How does a protein grip a surface where greasy side chains sit beside charges and bare backbone groups? It has to cover the first while compensating the others for any water they lose. That is the problem at this site on a thioredoxin family protein from an unclassified Algoriphagus, faced here by a 94-residue minibinder. All structures and outcomes below are computed predictions, untested by experiment.

Target: MSTLPKTKVKILHSSCCSIFPPIREQVERVAAGKNIQVEVEELSEMKDTMLYGALRFPSLVIHGKVYSYDEYAEDEKLVALLK

Starting binder: SEEREERRVRRALEELARREGSEAAELILEGAKRNPEFARVFFRALREFARKGGRDPRDFRRIVRELIPDIGAQHVDMMAEAGLEVIEYMRAQQ

Predicted structure:
């Protein structure tokens, strides 16, 4: 039985902060509510976050595109990025 | 044209990354591929930096912070390093 494809989500954090908002939990919750499979990775080192061209933090990388988390923080907007 | 300038800058970044091993140039190239807003910010900042002399990386940092006031500080220093390298490379080609 083949594994269903998962939507890859990268959460890019600033390296200057030790406490991160619970974005992973939000992503997993809204994805589950729409039966979307996700694989979440959290990155905070400069070379990782620069490779994706993040300008603001936190940022999201979904379907290869970079988003500012603050613009999509509402559940409905976030789940739309996952589809 | 802006497109011609951007192609010259991209080639400079490619040469800096491949021939001189610049980590800053490599990171800028990869970020620009993945995020068009990042590309626009870097190219706009570079143009203004060149107009202001293109010699003091503190000018580059100031320009970027004016464009994106909440930019992550870790990225500003790398962008300024790459910006200075690009300008020096392109001027050496003249």
């Amino acid at each position: 039985m083949s594994t269903l494809p998962k939507t890859k989500v990268k959460i890019l954090h600033s390296s200057c902060c030790s406490i991160f908002p619970p974005i992973r939990e939000q992503v997993e919750r809204v994805a589950a509510g729409k039966n979307i499979q996700v694989e979440v990775e959290e990155l905070s080192e400069m070379k990782d976050t620069m490779l994706y061209g993040a300008l603001r933090f936190p940022s999201l990388v979904i379907h290869g595109k970079v988003y500012s988390y603050d613009e999509y923080a509402e559940d409905e907007k976030l789940v739309a990025l996952l589809k | 044209s802006e497109e011609r300038e951007e192609r010259r800058v991209r080639r400079a970044l490619e040469e800096l990354a491949r021939r001189e091993g610049s980590e800053a140039a490599e990171l800028i190239l990869e970020g620009a591929k993945r995020n068009p807003e990042f590309a626009r910010v870097f190219f706009r900042a570079l143009r203004e930096f060149a107009r202001k002399g293109g010699r003091d990386p503190r000018d580059f940092r100031r320009i970027v912070r004016e464009l994106i006031p909440d930019i992550g500080a870790q990225h500003v220093d790398m962008m300024a390093e790459a910006g200075l390298e690009v300008i020096e490379y392109m001027r050496a080609q003249q």

The target presents a helix carrying Met46, Met50 and Leu51, then a loop running from Gly53 to Phe57. Each candidate makes one or more swaps in the incumbent, the best binder design so far.

Is Leu27→Gln likely to strengthen binding?

Prediction: No, it probably weakens it greatly. In the binder's second helix, Leu27 lies against target Lys47, Met50 and Leu51, whereas glutamine reaches only Met50. A polar amide seems a poor cover for this largely oily patch.

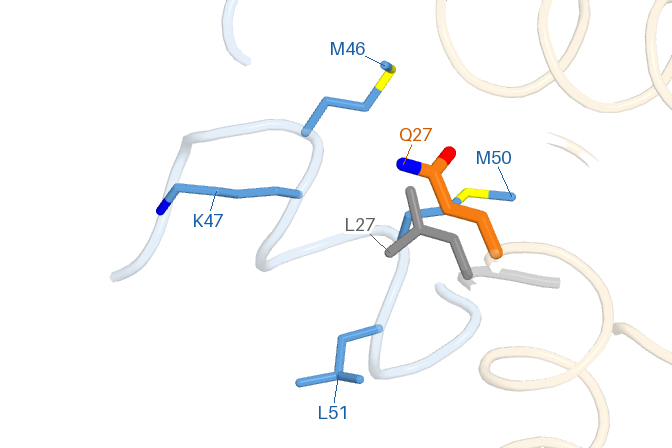
Leu27→Gln, with the old side chain gray, the new one orange, and target Met46, Lys47, Met50 and Leu51 blue. Here and below, any dashes link polar atoms that lie close in one sampled model; the text goes by what most predictions agree on, which may be fewer bonds.

What is the expected effect of Glu26→Tyr/Ile68→Val on binding?

Prediction: Positive. Glu26, in the binder's second helix, has no lasting target contact, but tyrosine reaches target Leu51, as binder Arg34 now does too. The shorter valine, in a loop, largely withdraws from target Arg56. Covering the leucine may help, though neither swap is tested alone. Both carry forward.

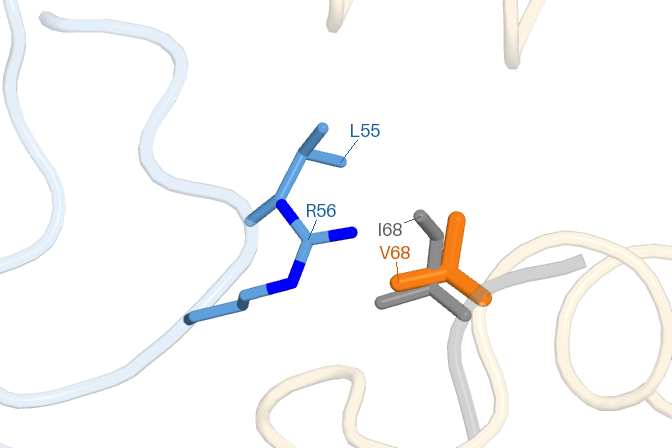
Ile68→Val beside target Leu55 and Arg56.

Which should bind more tightly, the Met78→Ile candidate or the incumbent?

Prediction: The incumbent. Either side chain, in the binder's fifth helix, meets target Met46 and Met50, but with isoleucine, binder Leu27 loses target Lys47 and binder Arg34 loses target Leu51. A stiffer, branched residue may alter how the binder sits.

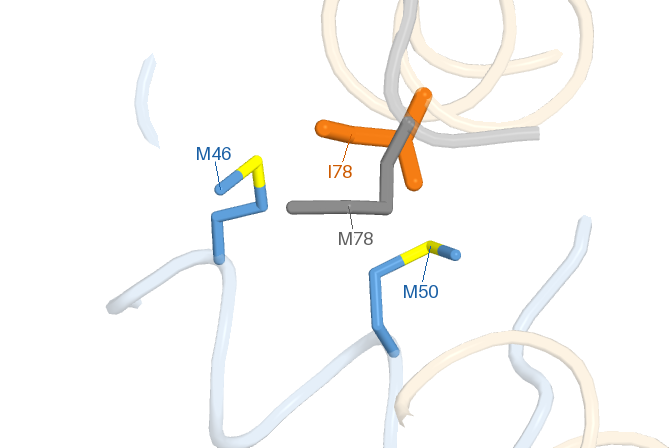
Met78→Ile beside target Met46 and Met50.

Would ordering Phe38→Tyr be expected to give me a better binder?

Prediction: No, a far worse one. This third-helix ring keeps target Gly53 and Leu55 and adds Ala54. However, binder Gly31 loses its backbone hydrogen bond to target Leu51, and binder Leu27 leaves target Lys47. Making room for the hydroxyl may displace the neighboring helix.

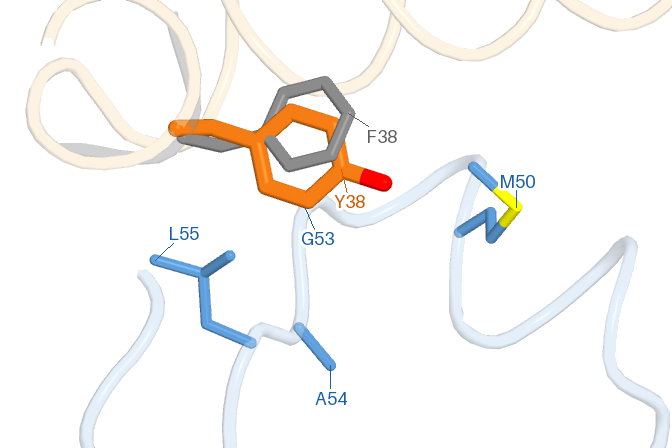
Phe38→Tyr with target Met50, Gly53, Ala54 and Leu55.

Suppose someone swaps in His75→Asn. Is that a likely upgrade for binding?

Prediction: Yes, an upgrade. In the fifth helix, asparagine preserves histidine's hydrogen bonds to target Thr49 and the Ala54 backbone, and still touches Met50. It gives up the bond to the target's Met50 backbone and the packing against Thr49, Ala54 and Phe57. A compact amide may fit these polar partners more comfortably. The swap is kept.

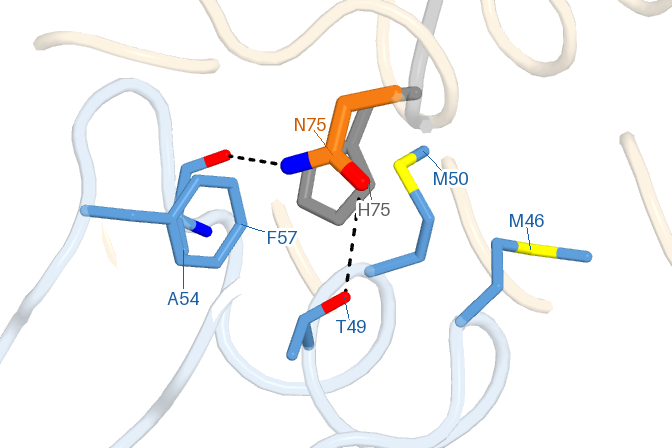
His75→Asn with target Thr49, Met50, Ala54 and Phe57.

Does Gly31→Gln/Asn35→His retain, exceed or fall short of the incumbent's modelled binding?

Prediction: It falls far short. Binder Gly31 bonds backbone to backbone with target Leu51, while binder Asn35, in a loop, bonds to the target's Gly53 backbone and touches Val66. Neither replacement can be placed reliably, so new contacts offer no explanation. Crowding where glycine allowed a close approach is one possibility.

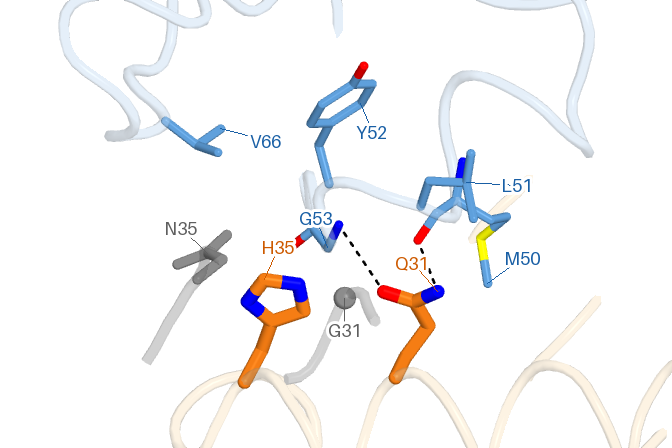
Gly31→Gln/Asn35→His with target Leu51, Tyr52, Gly53 and Val66.

Is Asn75→Lys likely to tighten binding?

Prediction: No, it probably loosens it severely. Lysine keeps the hydrogen bonds to target Thr49 and Ala54 and reaches Phe57. Nearby, though, binder Asp70 loses its salt bridge to target Arg56, and binder Ile71 leaves target Leu55. The long, charged chain may disturb that binder loop.

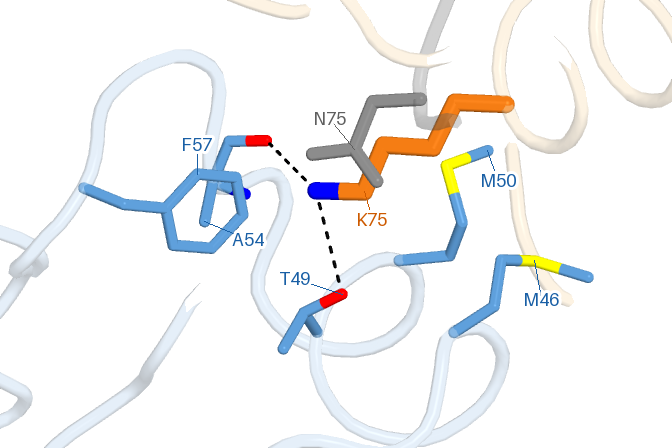
Asn75→Lys with target Thr49, Met50, Ala54 and Phe57.

What is the computed effect of Asp70→Trp on binding?

Prediction: Strongly negative. Tryptophan still rests against target Arg56 but cannot replace aspartate's salt bridge. Binder Ile71 and Gly72 also lose their hold on target Leu55, and binder Asn75 its bond to target Ala54. The small acid plausibly anchors this whole binder loop.

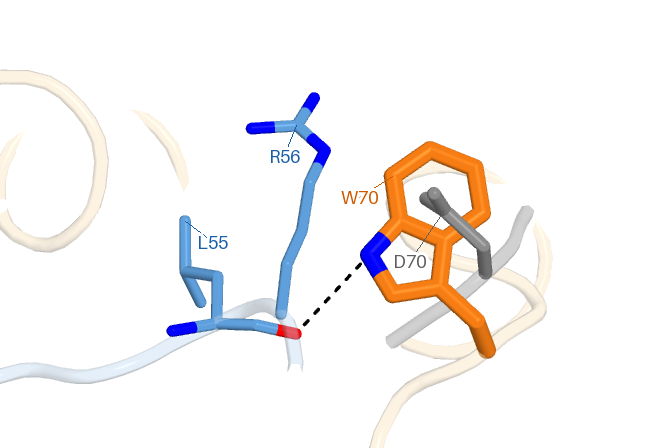
Asp70→Trp beside target Leu55 and Arg56.

Compare the Ile28→Val candidate with the incumbent: which is predicted to bind more tightly?

Prediction: The candidate. Both side chains, in the second helix, only graze target Met50, so the benefit looks indirect. Binder Asn75 gains packing and a backbone hydrogen bond at target Thr49, and binder Met79 reaches target Met50, while binder Tyr26 and Phe38 ease off target Leu51 and Met50, respectively. Trimming one carbon may let the helices settle differently. Valine carries forward.

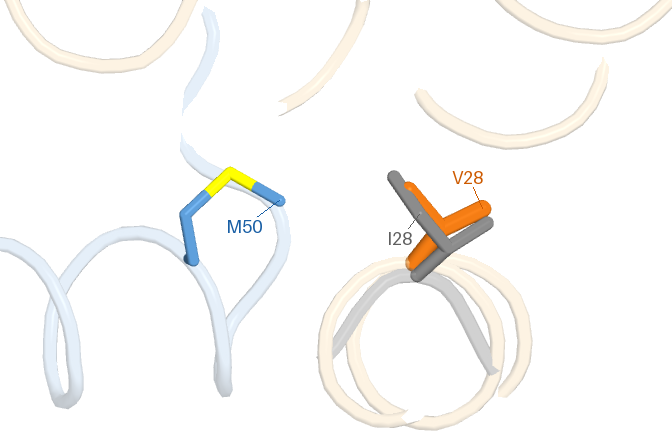
Ile28→Val near target Met50.

Should I expect a better binder if I order Tyr26→Met/Met79→Phe?

Prediction: No, a much worse one. Binder position 26 hardly meets target Leu51 either way. In the fifth helix, phenylalanine contacts target Leu55 instead of Met50, and binder Gly31 loses its backbone bond. The rigid ring may shift the interface, but the two swaps cannot be separated.

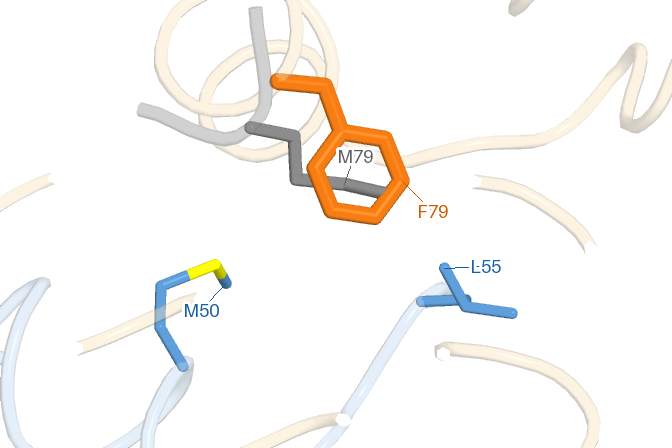
Met79→Phe with target Met50 and Leu55.

If someone introduces Glu30→Tyr/Arg34→Trp, is that an upgrade for predicted binding?

Prediction: No, a downgrade. In the second helix, tyrosine touches target Leu51 as glutamate does. Tryptophan keeps target Tyr52 and reaches Val61 and Gly64, but forfeits arginine's packing and backbone hydrogen bond at Leu51. Binder Asn75 also loses its bonds to target Thr49. Added aromatic surface apparently fails to repay these losses.

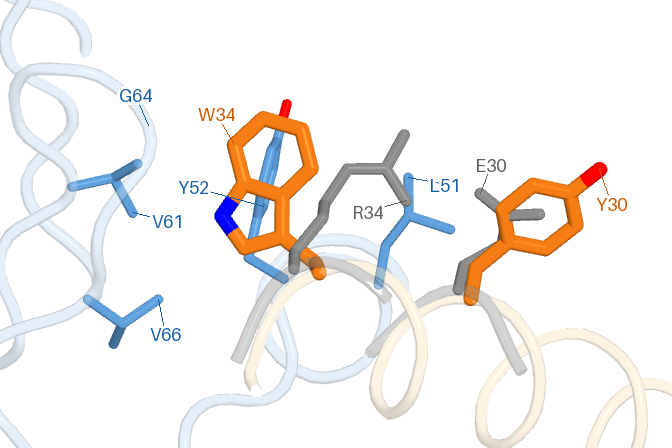
Glu30→Tyr/Arg34→Trp with target Leu51, Tyr52, Val61 and Gly64.

Is Asn35→Glu expected to retain, exceed or fall short of the incumbent's binding?

Prediction: It falls well short. Glutamate still lies against target Gly53 and Val66, but the hydrogen bond to the Gly53 backbone disappears, as does binder Gly31's bond to target Leu51. A likely reason is that asparagine can donate a hydrogen bond to a carbonyl, which a carboxylate cannot.

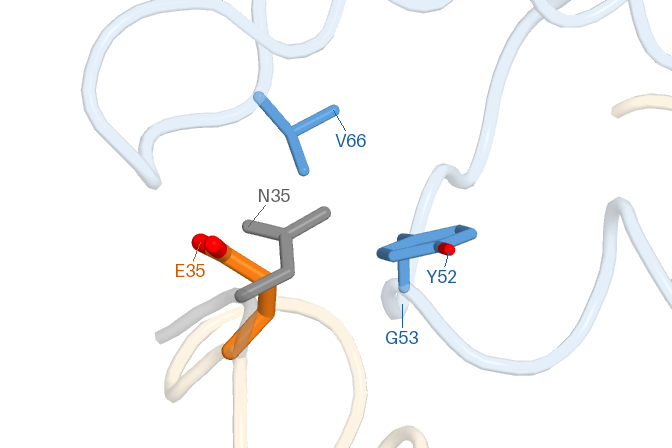
Asn35→Glu with target Tyr52, Gly53 and Val66.

Is stronger binding likely from Leu27→His?

Prediction: No, probably much weaker binding. Like glutamine earlier, histidine keeps target Met50 but loses Lys47. Binder Gly31 and Arg34 also lose contacts with target Leu51. Both replacements suggest that leucine's shape and nonpolar character suit this spot.

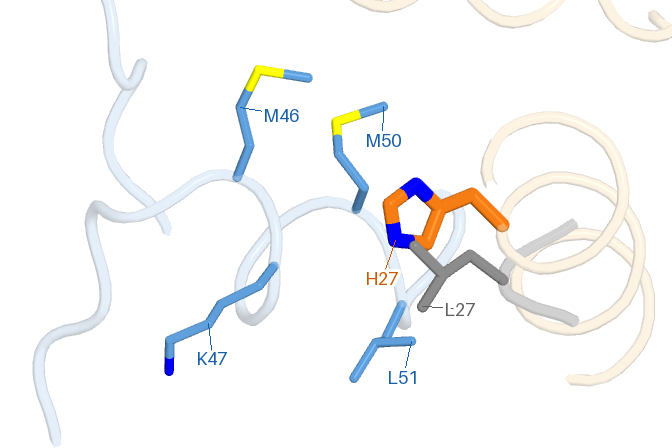
Leu27→His with target Met46, Lys47, Met50 and Leu51.

What is the modelled effect of Asn75→Val on binding?

Prediction: Negative. Valine nestles against target Met50, Leu55 and Phe57, but its hydrocarbon side chain cannot make asparagine's hydrogen bonds to Thr49 and Ala54. Those polar links appear more useful here than oily contact.

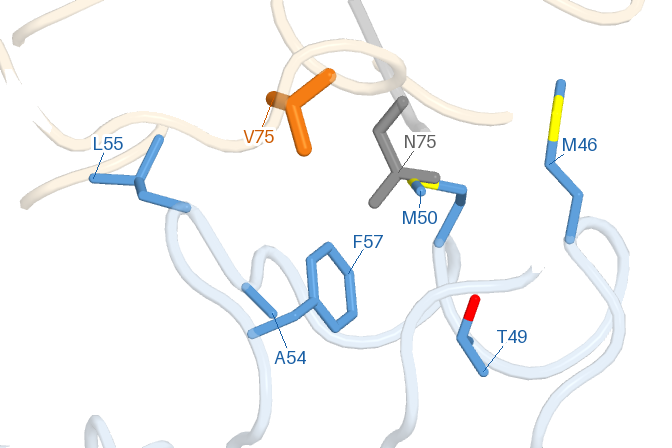
Asn75→Val with target Thr49, Met50, Ala54, Leu55 and Phe57.

Which should hold the target more tightly, Arg34→Asp/Asn35→Thr or the incumbent?

Prediction: The incumbent, by a wide margin. Aspartate abandons arginine's contacts with target Leu51 and Tyr52. Threonine bonds to the target backbone at Tyr52 instead of Gly53 and leaves Val66, while binder Gly31 loses its bond. Shorter reach may be the trouble, though either swap could be responsible.

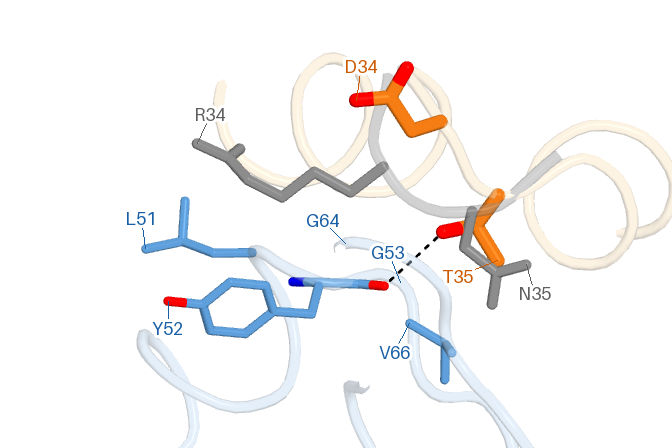
Arg34→Asp/Asn35→Thr with target Leu51, Tyr52, Gly53 and Val66.

Would ordering Asn75→His be likely to give me a better binder than I have now?

Prediction: No, a worse one. Restoring histidine recovers packing against target Ala54 and Phe57 and moves a backbone hydrogen bond from Thr49 to Met50. Binder Gln74 loses its bond to the target's Ser44 backbone. Again the smaller amide seems the easier fit.

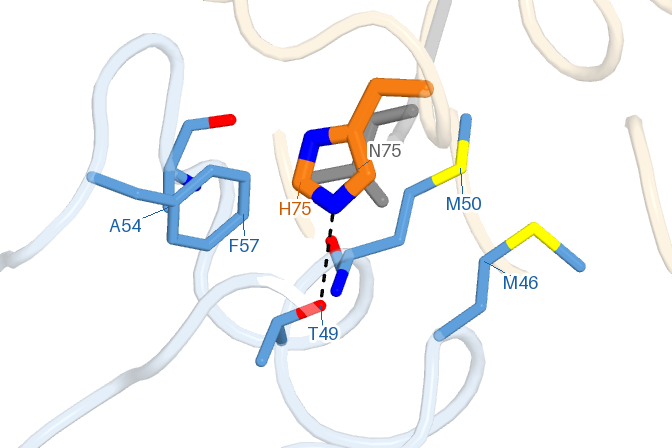
Asn75→His with target Thr49, Met50, Ala54 and Phe57.

Suppose someone swaps in Glu30→Lys/Arg34→Lys. Does computed binding get an upgrade?

Prediction: No, a downgrade. Binder position 30 still touches target Leu51. At binder position 34, lysine keeps target Tyr52 but loses the packing and hydrogen bond at Leu51, and binder Gly31's bond goes too. Arginine's broad guanidinium group may matter, but so may the accompanying charge reversal.

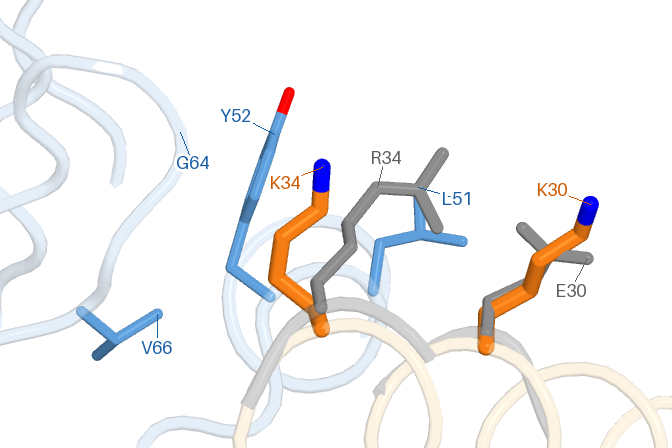
Glu30→Lys/Arg34→Lys with target Leu51, Tyr52, Gly64 and Val66.

The best design overall carries Glu26→Tyr/Ile28→Val/Ile68→Val/His75→Asn. It is predicted to bind far better than the start, with a confidently modelled interface.

Final binder: SEEREERRVRRALEELARREGSEAAYLVLEGAKRNPEFARVFFRALREFARKGGRDPRDFRRIVRELVPDIGAQNVDMMAEAGLEVIEYMRAQQ

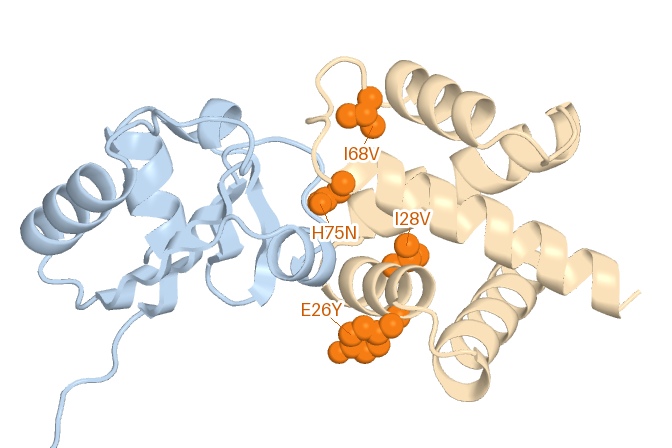
The final complex, with the target pale blue, the binder pale orange and side chains that differ from the start as orange spheres.

The predictions favor nonpolar cover for the target's Met46, Met50 and Leu55, supplied by binder Leu27, Phe38, Ile71, Met78 and Met79, with the smaller Val28 alongside. They also favor well-placed polar groups on the binder: Asn35 for the target's Gly53 backbone, compact Asn75 for target Thr49 and Ala54, and acidic Asp70 for target Arg56. Binder Glu37 shares that arginine and binder Gln74 bonds to target Ser14 and Ser15, though neither position is varied.

The favored design keeps backbone bonds from binder Gly31 and Gly72 to target Leu51 and Leu55. Binder Gly31 and Arg34 look worth preserving, although they change only in paired swaps. On the binder, the predictions argue against polar residues at 27, an acid at 35, a hydroxyl on the ring at 38, a bulky aromatic at 70, large or purely oily residues at 75, and branching at 78. Extra local contact tends to be a poor trade when it costs hydrogen bonds or a salt bridge elsewhere.